Recognition of a RidA family protein by a helical minibinder

The target is a RidA family protein from Micrococcaceae: MSTSTGLSNIDVAGMTTDQSPFPSATRAGDFIFVSGQVSKDENKVLVGEGDIYAQTVQTLKNLEKVLAAYNLTLASVATTTVYINDAAMAGEYNRAWVDTFAGHRPSRATIVAPLLNDKLLVEVQATAWAGK

The starting binder has 84 residues: GEGEGGEPMTPEQRDRLWDAYIKVIRAIRQPDPSPEQQARLEALMLRFRELRRRNDNAELDAALAAADALVEEIERERREREAQ

Predicted starting complex, target first:
Amino acid sequence: MSTSTGLSNIDVAGMTTDQSPFPSATRAGDFIFVSGQVSKDENKVLVGEGDIYAQTVQTLKNLEKVLAAYNLTLASVATTTVYINDAAMAGEYNRAWVDTFAGHRPSRATIVAPLLNDKLLVEVQATAWAGK
Amino acid sequence: GEGEGGEPMTPEQRDRLWDAYIKVIRAIRQPDPSPEQQARLEALMLRFRELRRRNDNAELDAALAAADALVEEIERERREREAQ
Repeated sequence: MSTSTGLSNIDVAGMTTDQSPFPSATRAGDFIFVSGQVSKDENKVLVGEGDIYAQTVQTLKNLEKVLAAYNLTLASVATTTVYINDAAMAGEYNRAWVDTFAGHRPSRATIVAPLLNDKLLVEVQATAWAGK
Repeated sequence: GEGEGGEPMTPEQRDRLWDAYIKVIRAIRQPDPSPEQQARLEALMLRFRELRRRNDNAELDAALAAADALVEEIERERREREAQ
């Protein structure tokens, strides 16, 4: 008999491992729940210190790297929750968002909150749709 | 093929697209590109936006080459100024 909840996890190389407290993503049917992404490169080094535009771009690149494990791009993102650490940066964050999604418009909530590292200006938690 | 009839980008090709896009954005945000170079960088940014939307590889190598050439032009001029 199966004890599965119908959930599966992945660890994308360079992002999470089976020793990480969370996976890169959890899949339930056609929904892909991606763990929060921040502006760190493949060496875990912060990109775009002091620059929320650059951090948003890198964060969305990291999101797409996770989706690529499912053969998806940012065009498959259905909904997002975004944390930014300073409301004054919302304009630049929005500009980076629009430029990077390039015509795709996932649903979104944006919240001002401190992040776990004070140099991180933005974090994106997303759900993608793998169905037709 | 047909110019627009390329295949979907592979994950590796999309990673190269992302790296070029990020390089262009970093260059835009530096103080030393001339106004003419800034305009060319912004045009490349829009070109990469369209390539990401289309997700086909037909024009990818040309766009990557254009970004590399412009960024190298800017960096070479920076090195020449710093050597004087």

The target's site is largely helical, with Tyr53, Val57, Leu60 and Thr100 bordered by charged Asp51, Lys61, Glu64 and Asp99. The binder meets it mainly with its first two helices. All structures and outcomes here are computed predictions, not measurements. Each step alters the parent, the best design so far, and only improvements carry forward.

The first step is Arg14Gln + Arg49Asn. Arg14, in the binder's first helix, forms a salt bridge with target Glu64, and Arg49, in its second, with target Asp99. The predicted interface is less stable. Gln14 only grazes target Ala68, and Asn49 hydrogen-bonds to the Asp99 backbone, probably too little return for the lost charge pairs.

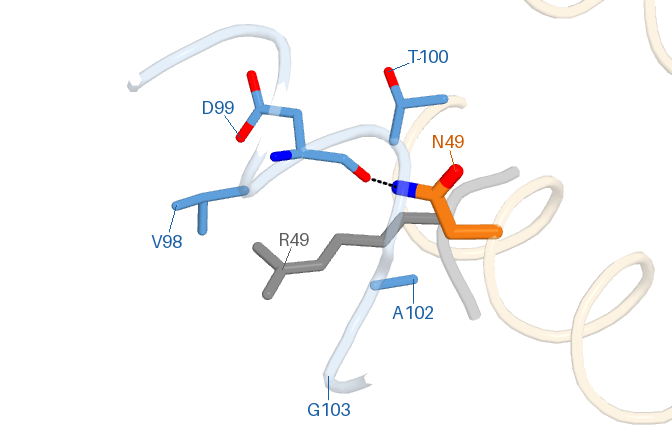
Arg49Asn near target Asp99 and Ala102, with the old side chain gray, the new one orange and target residues blue. These views use one predicted model apiece and draw its polar contacts as dashes; the text follows the consensus of the predictions, so the two can differ.

Arg14Trp + Arg52Lys replaces the partner of target Glu64 and a second-helix arginine that hydrogen-bonds to the target backbone at Asp99 and Thr100. Predicted binding deteriorates sharply. The binder cannot be placed reliably, so no contacts explain the loss.

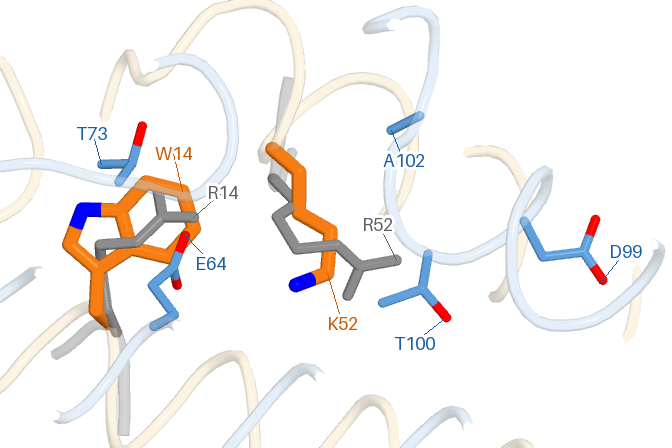
Arg14Trp + Arg52Lys with target Glu64, Thr73, Asp99 and Thr100.

Tyr21Phe + Arg52Ile changes a first-helix ring resting on target Val57 and the same backbone-binding arginine. The modeled complex suggests looser binding. Both new residues touch the target only lightly. The isoleucine side chain cannot donate hydrogen bonds, which may account for the decline.

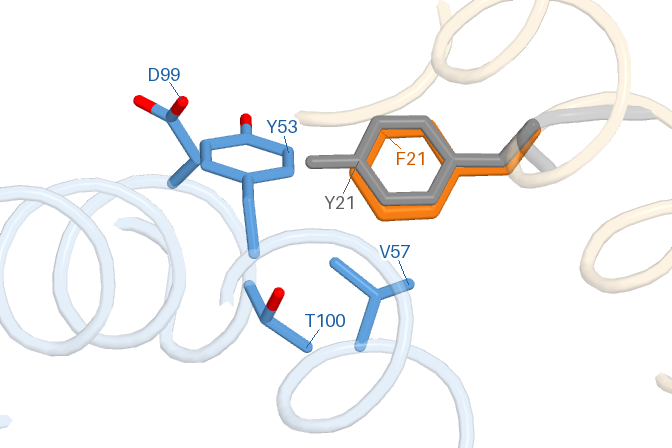
Tyr21Phe among target Tyr53, Val57, Asp99 and Thr100.

Ile25Pro + Arg52Glu alters a first-helix contact with target Tyr53 and Val57, along with the link to the target backbone. The predicted interface is far less stable, and its geometry is uncertain. Proline may disrupt the helix, and glutamate may repel target Asp99.

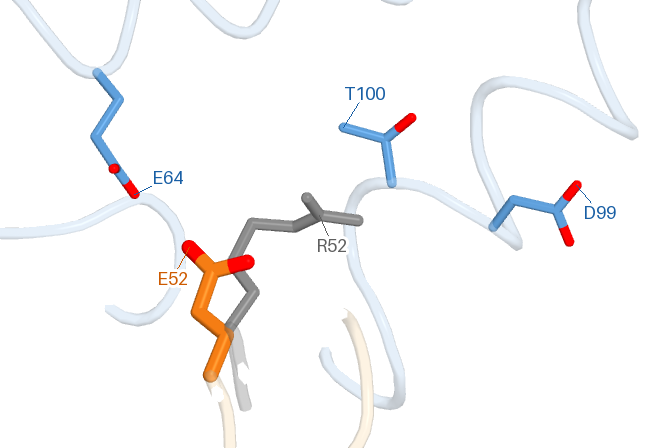
Arg52Glu, laid onto the parent's pose, near target Glu64, Asp99 and Thr100.

In Arg26Ile + Met45Arg, the first-helix arginine has no lasting target partner, and the second-helix methionine brushes target Tyr53 and Asp99. Predicted binding improves, and this becomes the parent. Arg45 forms a salt bridge with Asp99, while Ile26 lightly meets target Val47 and Ala54. Either the charge pair or the nonpolar match could be responsible.

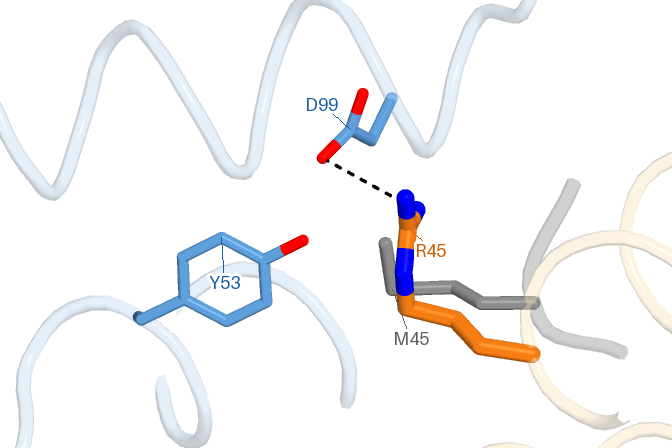
Met45Arg beside target Tyr53 and Asp99.

Asp15Leu + Asp19Arg + Arg29Met replaces the first-helix aspartates paired with target Lys61 and a loop arginine paired with target Asp51 and Glu92. Modeling suggests much looser binding, with no dependable arrangement of the chains. Lost charge complementarity is a likely cause, perhaps worsened by repulsion between the new Arg19 and Lys61.

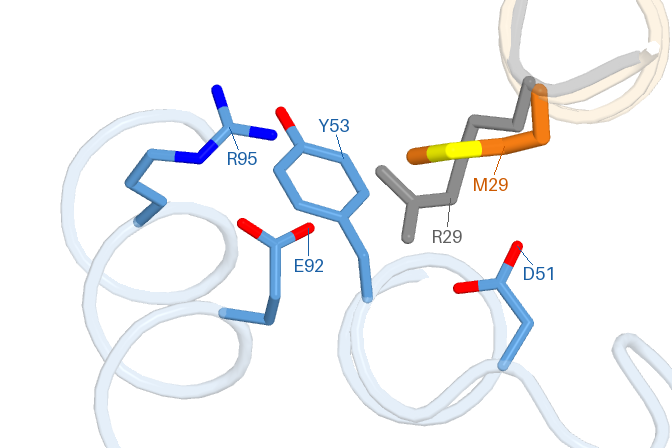
Arg29Met, laid onto the parent's pose, near target Asp51, Tyr53, Glu92 and Arg95.

Ile26Met + Arg45Lys revisits the light contact with target Val47 and Ala54 and the bridge to target Asp99. The predicted interface is about as stable as before, so the parent stays. Met26 reaches target Gly48, and Lys45 keeps the bridge, although near positively charged target Arg95. Either cation seems to serve.

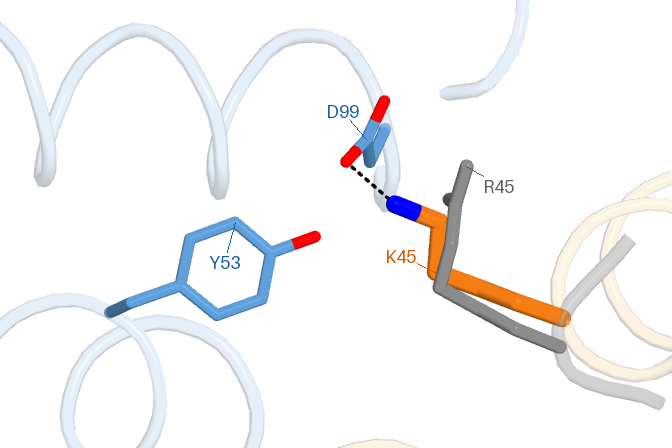
Arg45Lys beside target Tyr53 and Asp99.

Next comes Trp18Phe + Arg49Ile. The first-helix tryptophan lies against target Lys61, Leu74 and Thr100 and hydrogen-bonds to Glu64, while the arginine pairs with target Asp99. Computed binding improves, and both replacements are kept. Phe18 gives up the hydrogen bond but meets target Val57 and Leu60, and Ile49 rests against Asp99. The smaller ring may fit this nonpolar patch better, and binder Arg45 may make the charge at 49 dispensable.

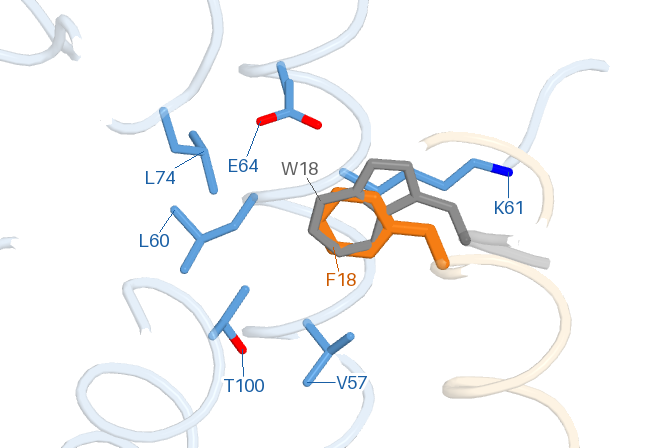
Trp18Phe among target Val57, Leu60, Lys61, Glu64 and Thr100.

Asp15Glu + Ile25Arg changes a salt-bridge partner of target Lys61 and a residue covering target Tyr53, Ala54 and Val57. The model suggests essentially unchanged binding, and neither is kept. Arg25 bridges to target Asp51 and Glu92 but leaves Val57, while Glu15 touches Lys61 without a salt bridge. Gains and losses may cancel.

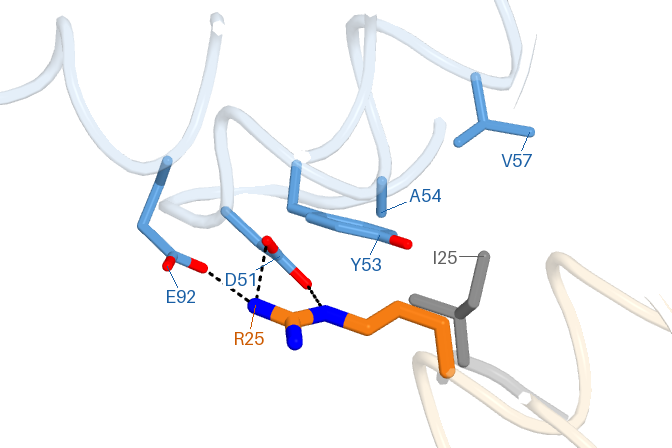
Ile25Arg near target Asp51, Tyr53, Ala54 and Glu92.

Phe18Tyr + Ile26Met + Ile49Ala alters the ring over target Val57 and Leu60 and the contacts with target Val47 and Asp99. The predicted interface is far less stable. Tyr18 hydrogen-bonds to target Glu64 but loses Leu60 and Thr100, Met26 only skims the surface, and Ala49 falls out of contact. Poorer packing at 18, 49 or both is the likely cost.

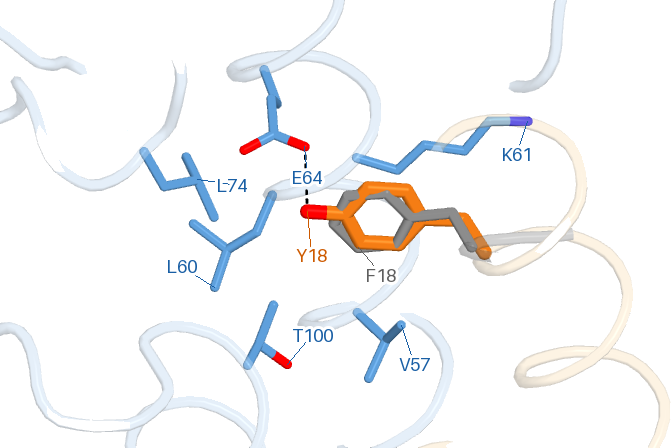
Phe18Tyr among target Val57, Leu60, Glu64 and Thr100.

In Tyr21Ile + Arg45Ile + Arg52His, the first two original residues hydrogen-bond to target Tyr53, Arg45 also pairs with target Asp99, and Arg52 touches target Thr100. Predicted binding deteriorates. Ile21 retains contact with target Val57 and His52 bonds to the Thr100 backbone, but Ile45 cannot form the salt bridge, a plausible source of the loss.

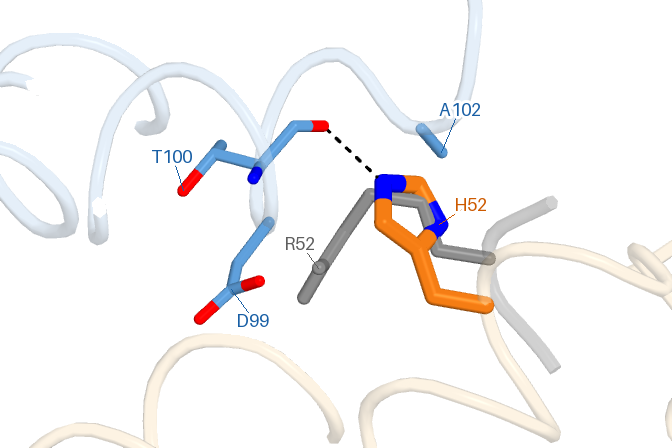
Arg52His beside target Asp99, Thr100 and Ala102.

Gly5Ala + Ile26Met changes a loop residue with no steady partner and a side chain grazing target Val47. The modeled complex suggests no real change in binding, and the parent stays. Ala5 remains free, and Met26 again meets target Gly48, a contact that apparently adds little.

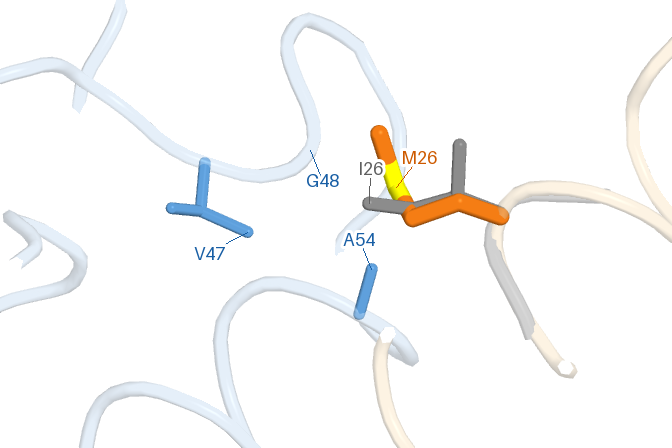
Ile26Met near target Val47, Gly48 and Ala54.

Phe18Trp + Ile26Gln restores the original ring over target Val57 and Leu60 and makes the neighbor of target Val47 polar. The predicted interface is less stable. Trp18 regains target Leu74 and the Glu64 hydrogen bond, Gln26 still grazes Val47, and binder Asp15 loses its bridge to target Lys61. The larger ring may disturb its neighbors, or glutamine may suit valine poorly.

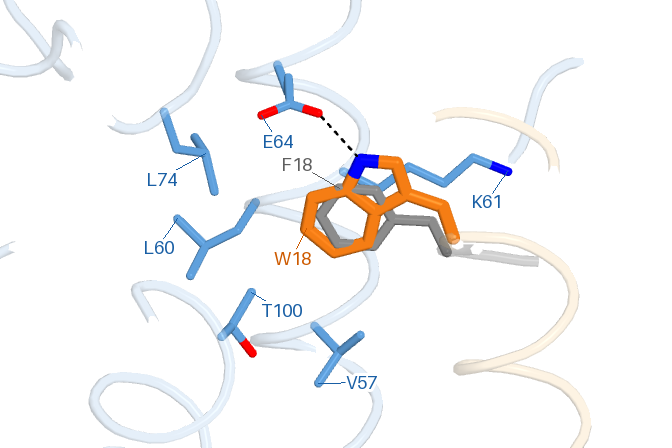
Phe18Trp among target Leu60, Lys61, Glu64 and Leu74.

Tyr21Phe + Arg54Ser removes the hydroxyl bonded to target Tyr53 and a second-helix arginine with no steady target contact. Predicted binding improves, giving a new parent. Phe21 stays on target Val57, and Ser54 gains no partner, so contacts do not explain the gain. The hydroxyl seems dispensable, which hints that Arg52Ile was the liability when Phe21 was tried in an earlier parent.

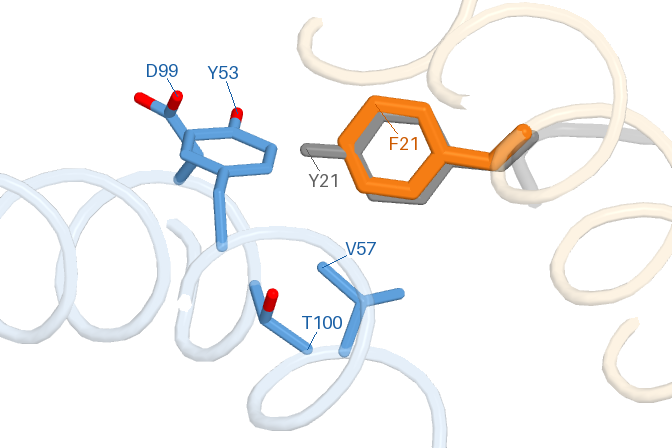
Tyr21Phe beside target Tyr53 and Val57.

Gly5Asp + Ile25Ala changes the free loop position and shortens the residue covering target Tyr53, Ala54 and Val57. The model suggests comparable binding, and neither is kept. Ala25 holds only Tyr53, but binder Ile26 settles against Ala54, perhaps compensating.

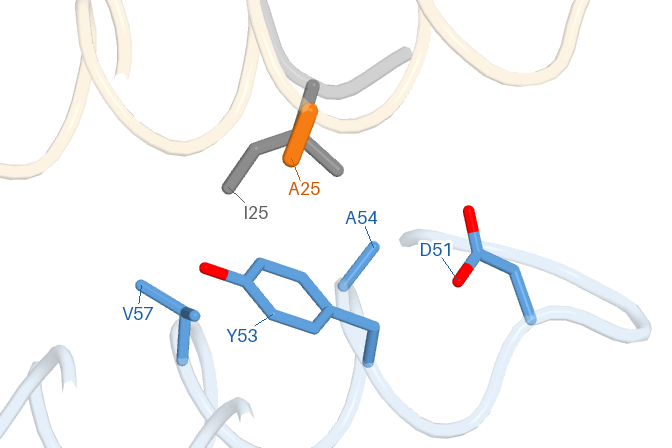
Ile25Ala near target Tyr53, Ala54 and Val57.

Glu4Gly + Ala27Asn + Ile28Met involves a loop residue and two first-helix residues, none in lasting contact with the target. The predicted interface is about as stable as before, and the parent stays. The new residues also lack partners, which probably explains the indifference.

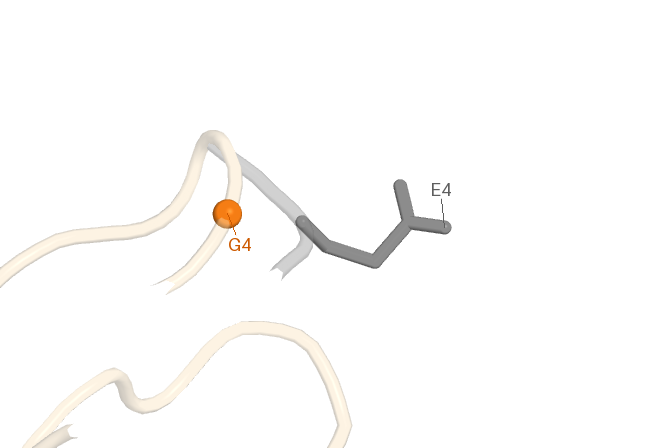
Glu4Gly, with no target residue close enough to be drawn.

Asp15Ser + Ala62Glu + Ala63Phe replaces a salt-bridge partner of target Lys61 and two third-helix residues outside the interface. Computed binding improves, and all three carry forward. Ser15 only brushes Lys61, and the other two make no steady contact. Elsewhere, binder Pro11, Phe21 and Arg45 gain packing with target Ala68, Tyr53 and Asp99, respectively, while binder Phe18 and Ile25 lose some. The binder may sit a little differently, but no single replacement can be credited.

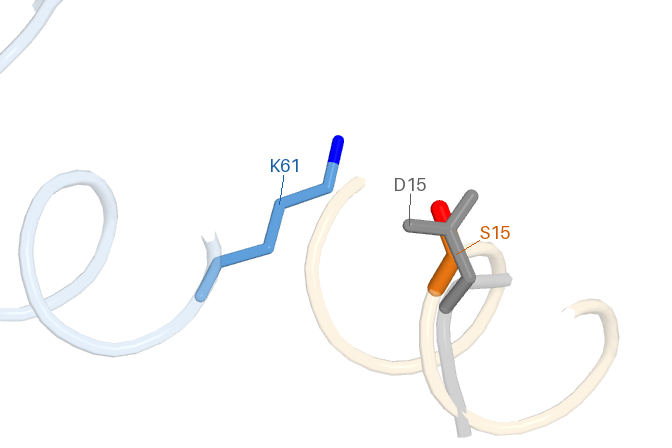
Asp15Ser beside target Lys61.

Phe18Val + Ile49Val + Arg53Pro alters the ring on target Val57, Lys61 and Thr100, the isoleucine on target Asp99 and Ala102, and an arginine grazing Ala102. The modeled complex suggests much looser binding. Val18 keeps only Lys61, and Val49 scarcely reaches Asp99. The valines are probably too small, and Pro53, although it meets Ala102, may distort the second helix.

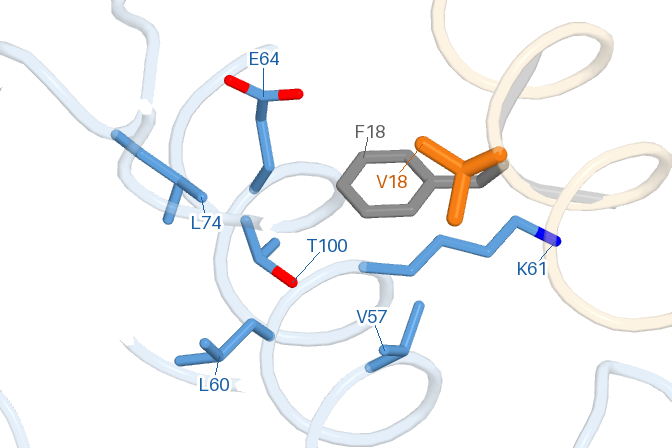
Phe18Val among target Val57, Lys61 and Thr100.

Phe18Gln + Ile49His makes polar the residues lying against target Val57, Lys61 and Thr100 and against target Asp99 and Ala102. The predicted interface is far less stable. No trustworthy placement emerges, so lost hydrophobic packing is only a reasonable guess.

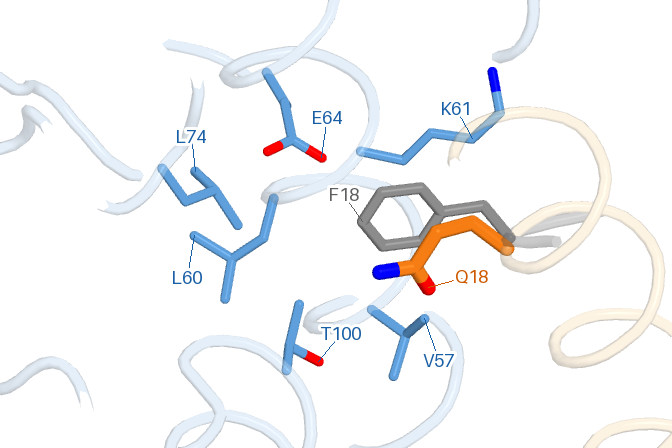
Phe18Gln with target Val57, Leu60, Lys61 and Thr100.

The best design carries Asp15Ser + Trp18Phe + Tyr21Phe + Arg26Ile + Met45Arg + Arg49Ile + Arg54Ser + Ala62Glu + Ala63Phe. Its interface is confidently modeled, and it is predicted to bind far better than the starting design.

Its sequence is: GEGEGGEPMTPEQRSRLFDAFIKVIIAIRQPDPSPEQQARLEALRLRFIELRRSNDNAELDEFLAAADALVEEIERERREREAQ

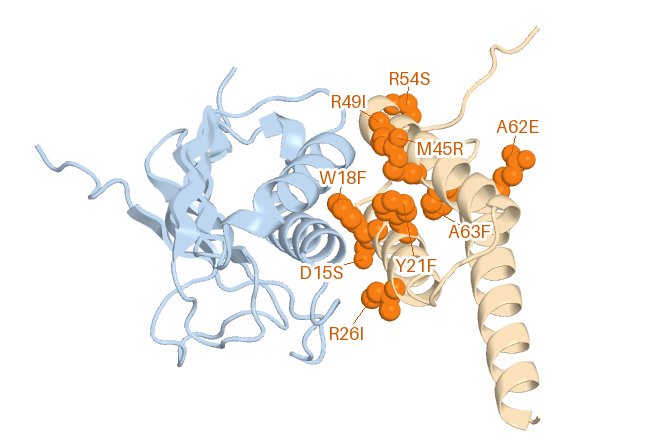
The final complex, with the target pale blue, the binder pale orange and the side chains that differ from the start as orange spheres.

Against this target, the predictions favor a nonpolar first-helix face, with binder Phe18 on target Val57, Lys61 and Thr100, and binder Phe21, Ile22, Ile25 and Ile26 extending the contact toward target Tyr53 and Gly48. Positions 25 and 26 accept some variety. On the second helix they favor a cation at 45 for target Asp99, isoleucine at 49, and arginine at 52 for the target's Thr100 backbone and Glu64. Around the rim, binder Arg14, Asp19 and Arg29 complement target Glu64, Lys61 and Asp51, whereas the charge at 15 can be spared.

The predictions disfavor small or polar residues at 18, side chains smaller than isoleucine at 49, proline in the contacting helices, and removing or reversing the charges at 14, 19, 29, 45 and 52. Each of these cautions rests on replacements made in combination, so the share belonging to any one position remains an inference.